# A minibinder against a *Rozella allomycis* mitochondrial inner membrane protease subunit

The binder covers a largely hydrophobic surface on this mitochondrial inner membrane protease subunit: one face of the N-terminal helix, a patch of strands with a few polar and charged side chains, and a C-terminal loop carrying aromatic residues.

Target sequence: MAIDVKMATRYFLYSYAIASLLNECAGVKKVSGTSMRPTLEPNDVILTRKVFGDLKRNTIYVFQSPESVGSFLIKRVVALEGDKVQYKDENGEFHTLDVPRGHCWIEGDNNPCSKDSRAFGPISASLVDKQASLIIWPFAKIGFVQ

The starting design is a helical minibinder of 76 residues: SEREELIRLATLIAMYVDREGEKKGKDPEKTAEFILGIIIVFAEELGMSVEELVEEIRKMGLTEEDLDEALRRLAQ

A model of the two together, with the target as the first chain:
Amino acid sequence: MAIDVKMATRYFLYSYAIASLLNECAGVKKVSGTSMRPTLEPNDVILTRKVFGDLKRNTIYVFQSPESVGSFLIKRVVALEGDKVQYKDENGEFHTLDVPRGHCWIEGDNNPCSKDSRAFGPISASLVDKQASLIIWPFAKIGFVQ
Amino acid sequence: SEREELIRLATLIAMYVDREGEKKGKDPEKTAEFILGIIIVFAEELGMSVEELVEEIRKMGLTEEDLDEALRRLAQ
């Protein structure tokens, strides 16, 4: 092995210092709730990153809640401005709408346990906080958020 | 290769941190933060993004047995 114990020790020390300096552009968030099962389970820990540029379809983001100031949601962007969405409302009735300019349509992966755009409609893209990038923990699940 | 050895080392250190955190009942979020710090430092050394190194770590597919063997070698 080309790397000695002193180098490994240095990496441990720097890793602690770097982790404590995470800023507005990146974050660590523990998943609470079941709305994103099986993609994200409660207590999964994810890396989040500031969004630069346009939102992407089929991508998981952290949003400011449209219903509760100071609360955050983790949901998948299913549709963007100009897309047509067909969905079933809380009463079982089918609807079709065009996603308005400046808005996106969000859904949890665990349909029965997710309150999302099917209940409160499209949300302003300005409510996006960060993109969910990686699962960091549990280590067995390390990798890109699908 | 030297690059591959660094990725292997990063993987083993992360696995060790995870194992020790579980043994000591550490908060998973604190363990994840420490693992992320390791990944950041190694990614910088390797000249790759955090996401790229995480994918390489996942592809390594190292096991608890691999960690045990590495620790035995260090003890000698």

All structures and outcomes here are computed predictions, untested by experiment. Each design mutates the running best, initially the starting design, and its mutations carry forward only if it takes that place. Mutations always refer to the binder.

## 1. Y16M and A32N

With Y16M and A32N, the binder likely ranks far below the running best. Binder Y16 has no consistent target contact beforehand, while A32 rests against target V45 and I136. The variant cannot be placed reliably. Position 32 is the natural suspect, but this pair alone cannot assign blame.

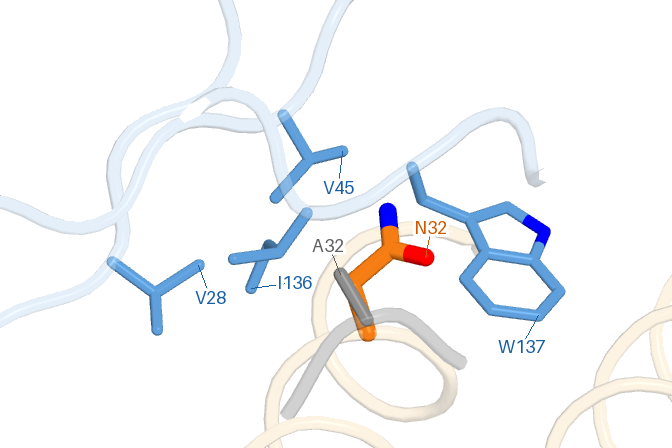
A32N beside target V28, V45, I136 and W137, with the old side chain gray, the new one orange and target residues blue. Only one of the repeated predictions is pictured each time, with dashes for its possible hydrogen bonds; the text follows the consensus of the predictions, so the two can differ.

## 2. E51S

For the E51S variant, we'd expect binding to be much weaker than the running best's. On binder helix 3, E51 forms a salt bridge with target R49, hydrogen-bonds to S133 and lies against L134 and F144. Serine is uncharged and presumably too short for these jobs, and no convincing complex emerges.

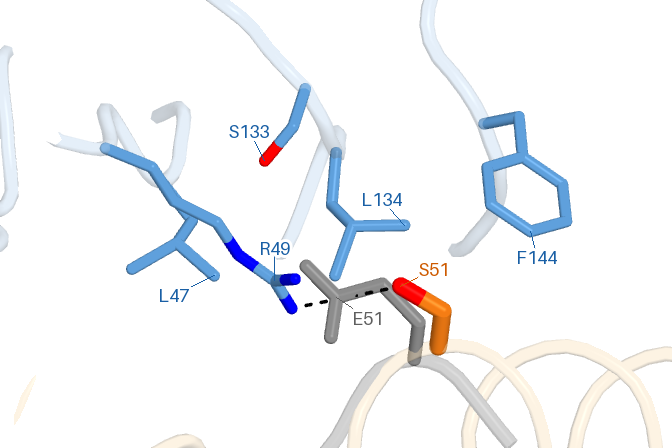
E51S among target L47, R49, S133, L134 and F144.

## 3. T31F

Predicted affinity following T31F turns out lower. On binder helix 2, threonine only grazes target W137, whereas phenylalanine packs against it, and binder E29 gains contact with target K30. These added contacts do not explain the decline.

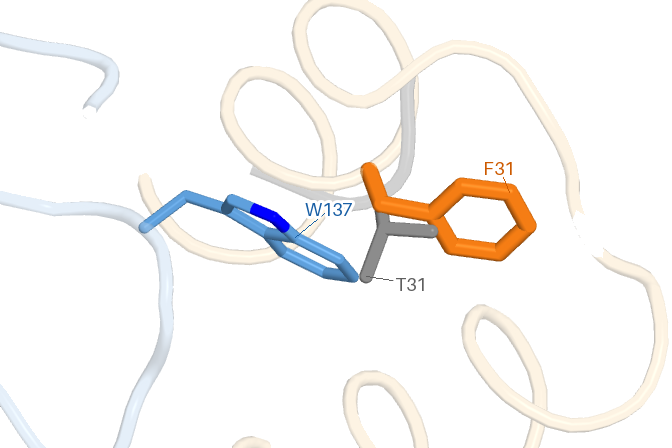
T31F next to target W137.

## 4. A32W

The A32W variant's predicted affinity sinks far below that of the running best. Alanine's methyl group fits where binder helix 2 meets target V45 and I136. With tryptophan there is no dependable binding mode, suggesting too little room for an indole.

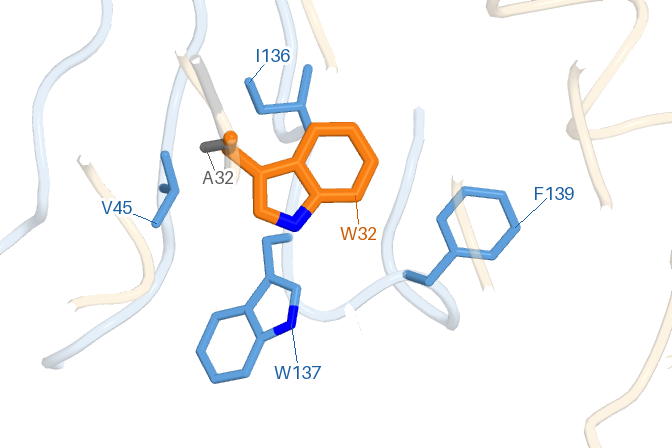
A32W with target V45, I136, W137 and F139.

## 5. A32N

A32N alone is predicted to make a much looser binder, again without a reliable placement. It therefore suffices for the kind of loss seen in design 1. Asparagine is probably too large, and perhaps too polar, for the spot against target V45 and I136.

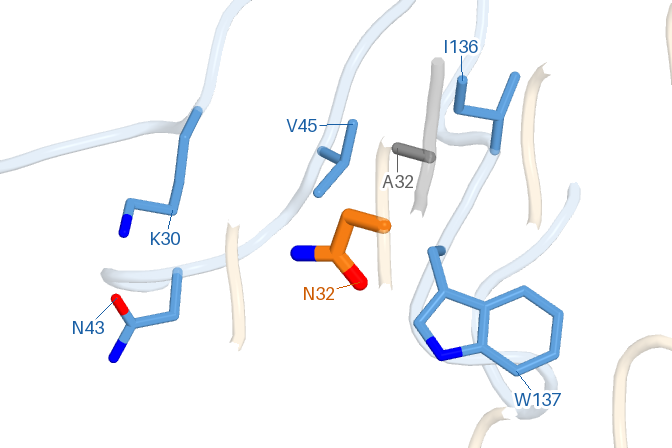
A32N near target K30, N43, V45, I136 and W137.

## 6. L6V and L36F

With L6V and L36F, the binder likely ranks far below the running best. Binder L6, on helix 1, has no persistent partner here, while L36, on helix 2, sits against target L47 and I136. The variant's position is uncertain. Phenylalanine may crowd the strands, though neither mutation is tested alone.

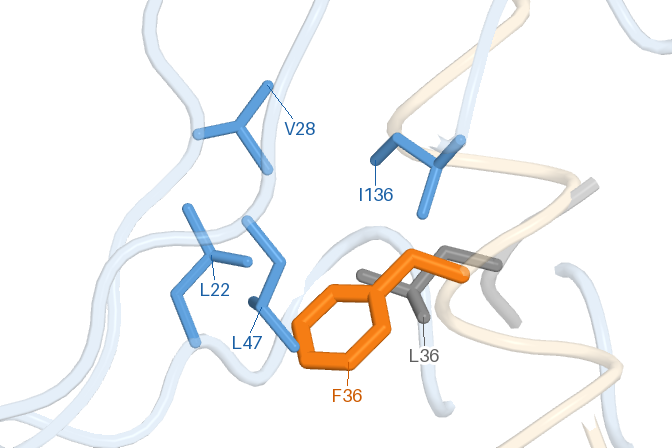
L36F among target L22, V28, L47 and I136.

## 7. E22K and L74M

For the variant with E22K and L74M, we'd expect stronger binding, and both mutations carry forward. On binder helix 1, K22 brushes target W137, where glutamate made no lasting contact. On helix 4, M74 loses leucine's faint contact with target V5. Binder I57 also picks up target I142. These modest changes do not reveal which mutation helps.

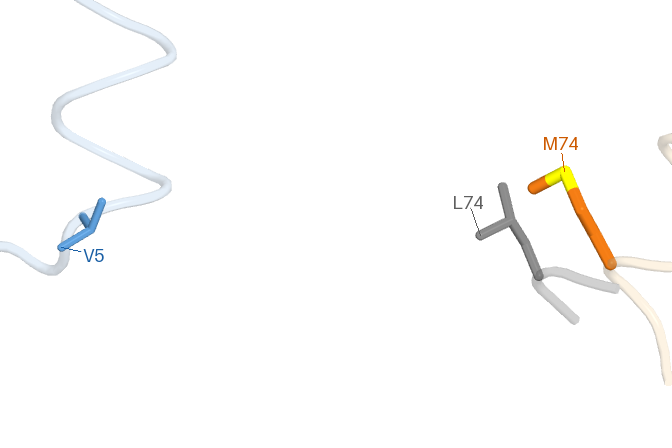
L74M beside target V5.

## 8. A32G

Computed affinity following A32G is essentially unchanged, so alanine stays. Glycine trades packing on target V45 and I136 for glancing contact with them and W137. Binder I35 loses target I136, while binder D27 gains a salt bridge to target K30, so losses and gains may cancel.

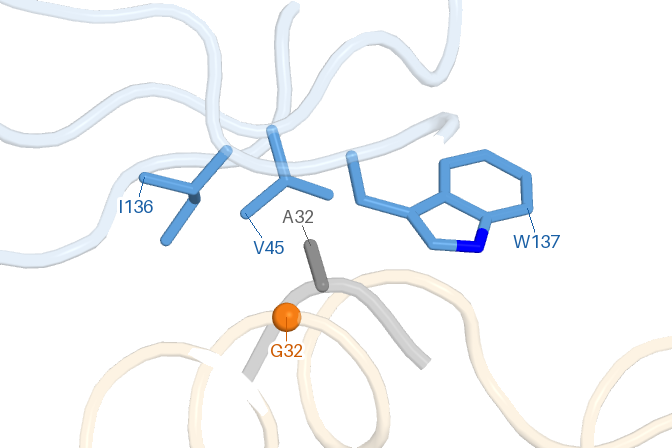
A32G facing target V45, I136 and W137.

## 9. T31V and I57S

With T31V and I57S, modelled affinity sinks far below that of the running best. Binder T31 only skims target W137, but I57, on helix 3, presses against target F139 and I142. No trustworthy complex results. Losing isoleucine's hydrophobic cover of the loop is a plausible cause, although T31V may contribute.

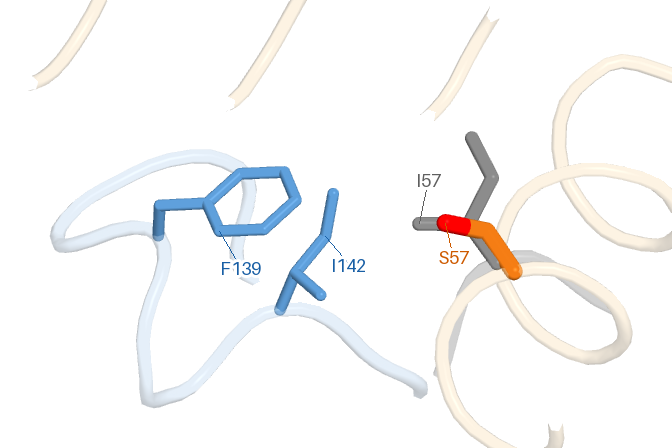
I57S with target F139 and I142, the variant overlaid on the earlier design's pose.

## 10. E33R

E33R is predicted to make a much tighter binder, which becomes the running best. Glutamate on binder helix 2 simply leans on target V28. Arginine keeps that contact, packs against target N23, hydrogen-bonds to its backbone and forms a salt bridge with target E24. The charge reversal plausibly turns repulsion into attraction. The binder also shifts, bringing its E2 onto target M1 and its L6 onto target Y11.

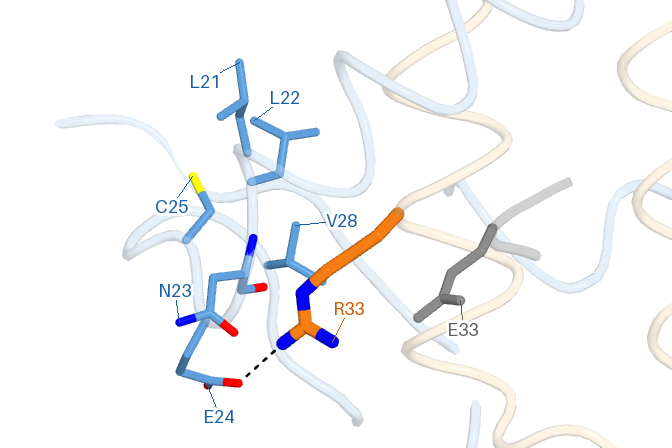
E33R with target L21, L22, N23, E24, C25 and V28.

## 11. E51M

With E51M, the binder likely ranks below the running best. Methionine preserves packing on target L134 and F144 but gives up the bonds to R49 and S133, and binder V54 and I57 both lose target I142. The setback is milder than serine's on the starting design, suggesting that both reach and charge matter.

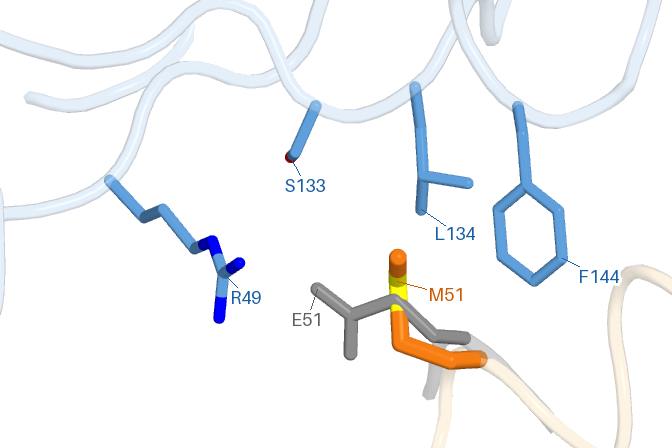
E51M beside target R49, S133, L134 and F144.

## 12. R33D and V50I

For the variant with R33D and V50I, we'd expect weaker binding. Aspartate loses arginine's bonds to target N23 and E24 and merely grazes A19 and V28. Binder position 50, on helix 3, remains in light contact with target L47, R49 and L134. Despite gains elsewhere on helix 2, losing arginine probably dominates, though the mutations are not separated.

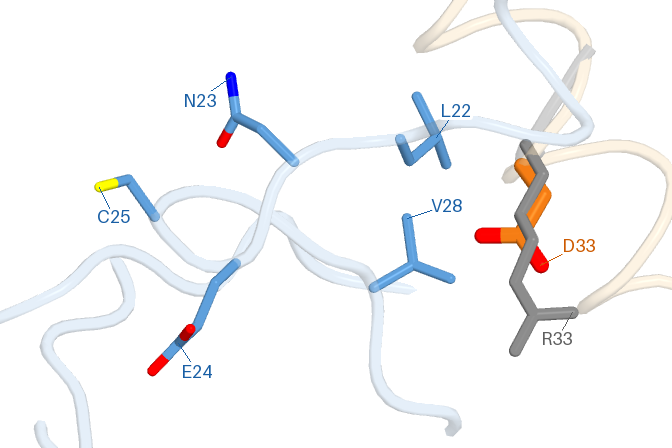
R33D near target L22, N23, E24, C25 and V28.

## 13. L9A and P28A

Predicted affinity following L9A and P28A turns out lower. On binder helix 1, L9 nestles among target I3, M7, A8 and Y11, whereas alanine scarcely reaches I3. Binder E2, L6 and Y16 also lose target contacts. Position 28 meets target W137 either way, which points to L9A without proving it responsible.

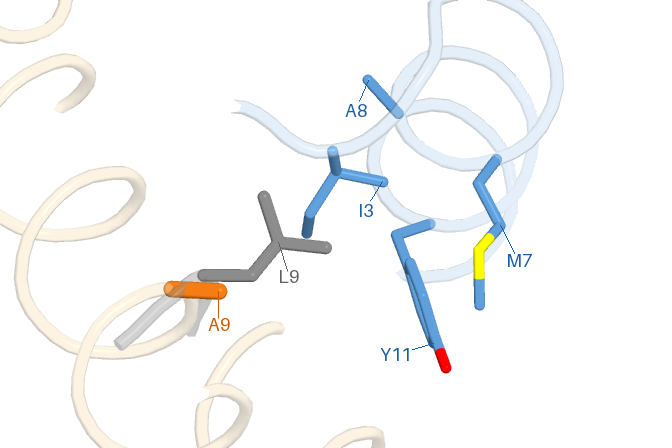
L9A among target I3, M7, A8 and Y11.

## 14. I40T

The I40T variant's predicted affinity stays about level, so isoleucine remains. On binder helix 2, I40 touches target L22, while threonine finds no regular partner. Binder F34 also loses target F12 and S15, and binder L36 gains target C25. Isoleucine's contact appears dispensable here.

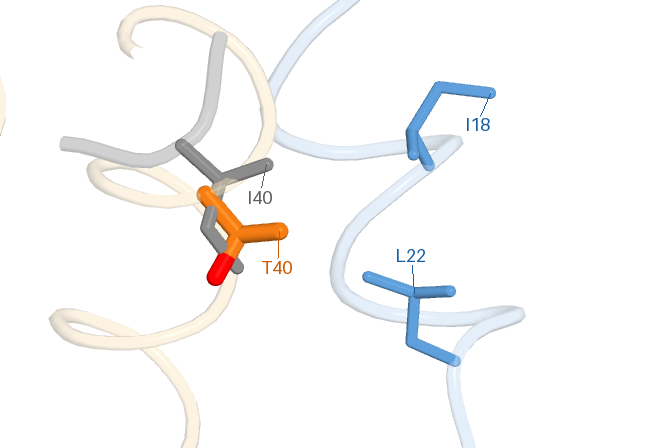
I40T beside target I18 and L22.

## 15. V50S

V50S is expected to make a far looser binder, with no well-defined placement. Valine's slight contacts with target L47, R49 and L134 hardly explain so large a loss. It may support the binder's own fold or keep water from the hydrophobic strand surface.

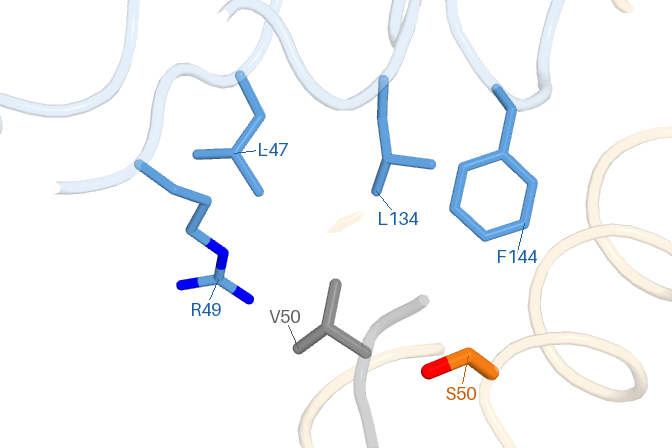
V50S with target L47, R49, L134 and F144, the variant overlaid on the earlier design's pose.

## 16. A32G

With A32G, now alongside R33, the binder likely ranks above the running best, and glycine carries forward. As in design 8, packing on target V45 and I136 lightens. Binder K22 settles against target W137 and binder E2 hydrogen-bonds to the backbone of target M1, but the hydrogen bonds to target N23 and S133 disappear, as does binder I35's contact with target I136.

This mixed exchange offers no clear explanation. Since E33R is the only sequence difference from design 8, the shifted pose may be what lets glycine help.

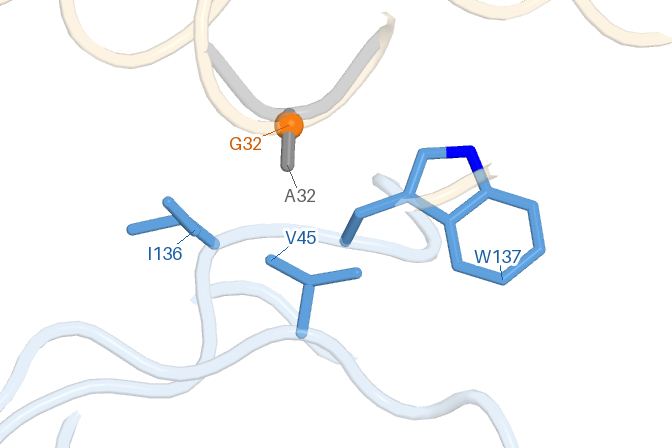
A32G beside target V45, I136 and W137.

## 17. I38T

For the I38T variant, we'd expect binding on par with the running best's, so it is not kept. Threonine on binder helix 2 only brushes target S15, which isoleucine packs against. Binder I13 gains target Y11 and F12, and binder M74 gains target A8, perhaps offsetting lost contacts with target M1.

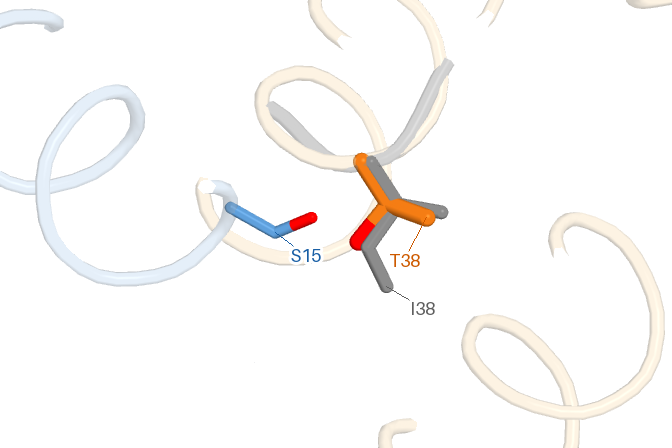
I38T next to target S15.

## 18. D18M

Modelled affinity following D18M turns out far lower. On binder helix 1, D18 hydrogen-bonds to target W137 and rests against F139. The methionine variant has no reliable docking geometry, suggesting that extra hydrophobic surface cannot replace this polar bond, even among aromatics.

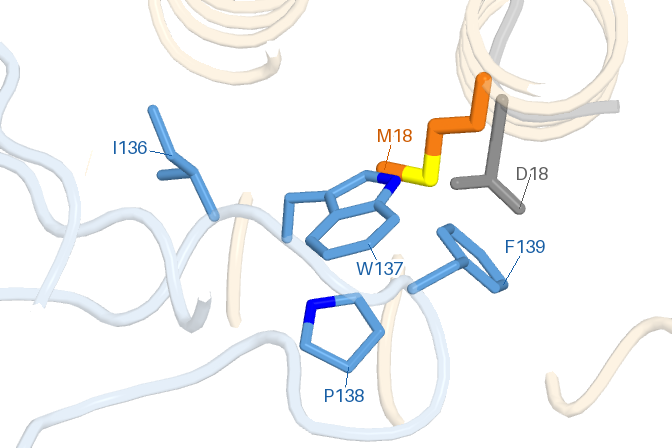
D18M with target I136, W137, P138 and F139.

## The final design and what the target wants

The best design overall is design 16, which carries E22K, A32G, E33R and L74M and is predicted to bind far better than the start.

Final sequence: SEREELIRLATLIAMYVDREGKKKGKDPEKTGRFILGIIIVFAEELGMSVEELVEEIRKMGLTEEDLDEALRRMAQ

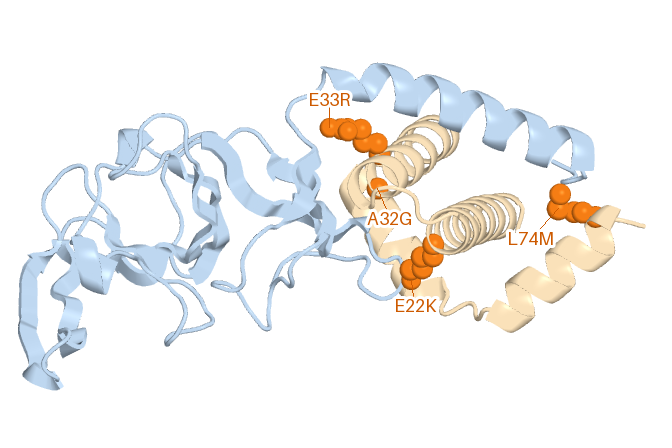
The final complex, with the target pale blue, the binder pale orange and side chains that differ from the start as orange spheres.

The predictions favor a hydrophobic interface with a few well-placed polar side chains: aspartate at binder position 18 for target W137, glutamate at 51 for target R49 and its nonpolar neighbors, and arginine at 33 near the end of the target helix. That arginine's initial polar bonds are absent from the final model, where it packs against target L22 and V28.

They also favor a tiny residue at binder position 32, preferably glycine once R33 is present, and a hydrophobic one at 50. Binder L9, L36 and I57, covering the target's helix, strands and loop, look worth keeping, although that evidence comes from paired mutations, as does the support for K22 and M74. Binder positions 38 and 40 each tolerate threonine.

The predictions argue against asparagine or tryptophan at 32, phenylalanine at 31, serine at 50, and giving up the carboxylates at 18 and 51.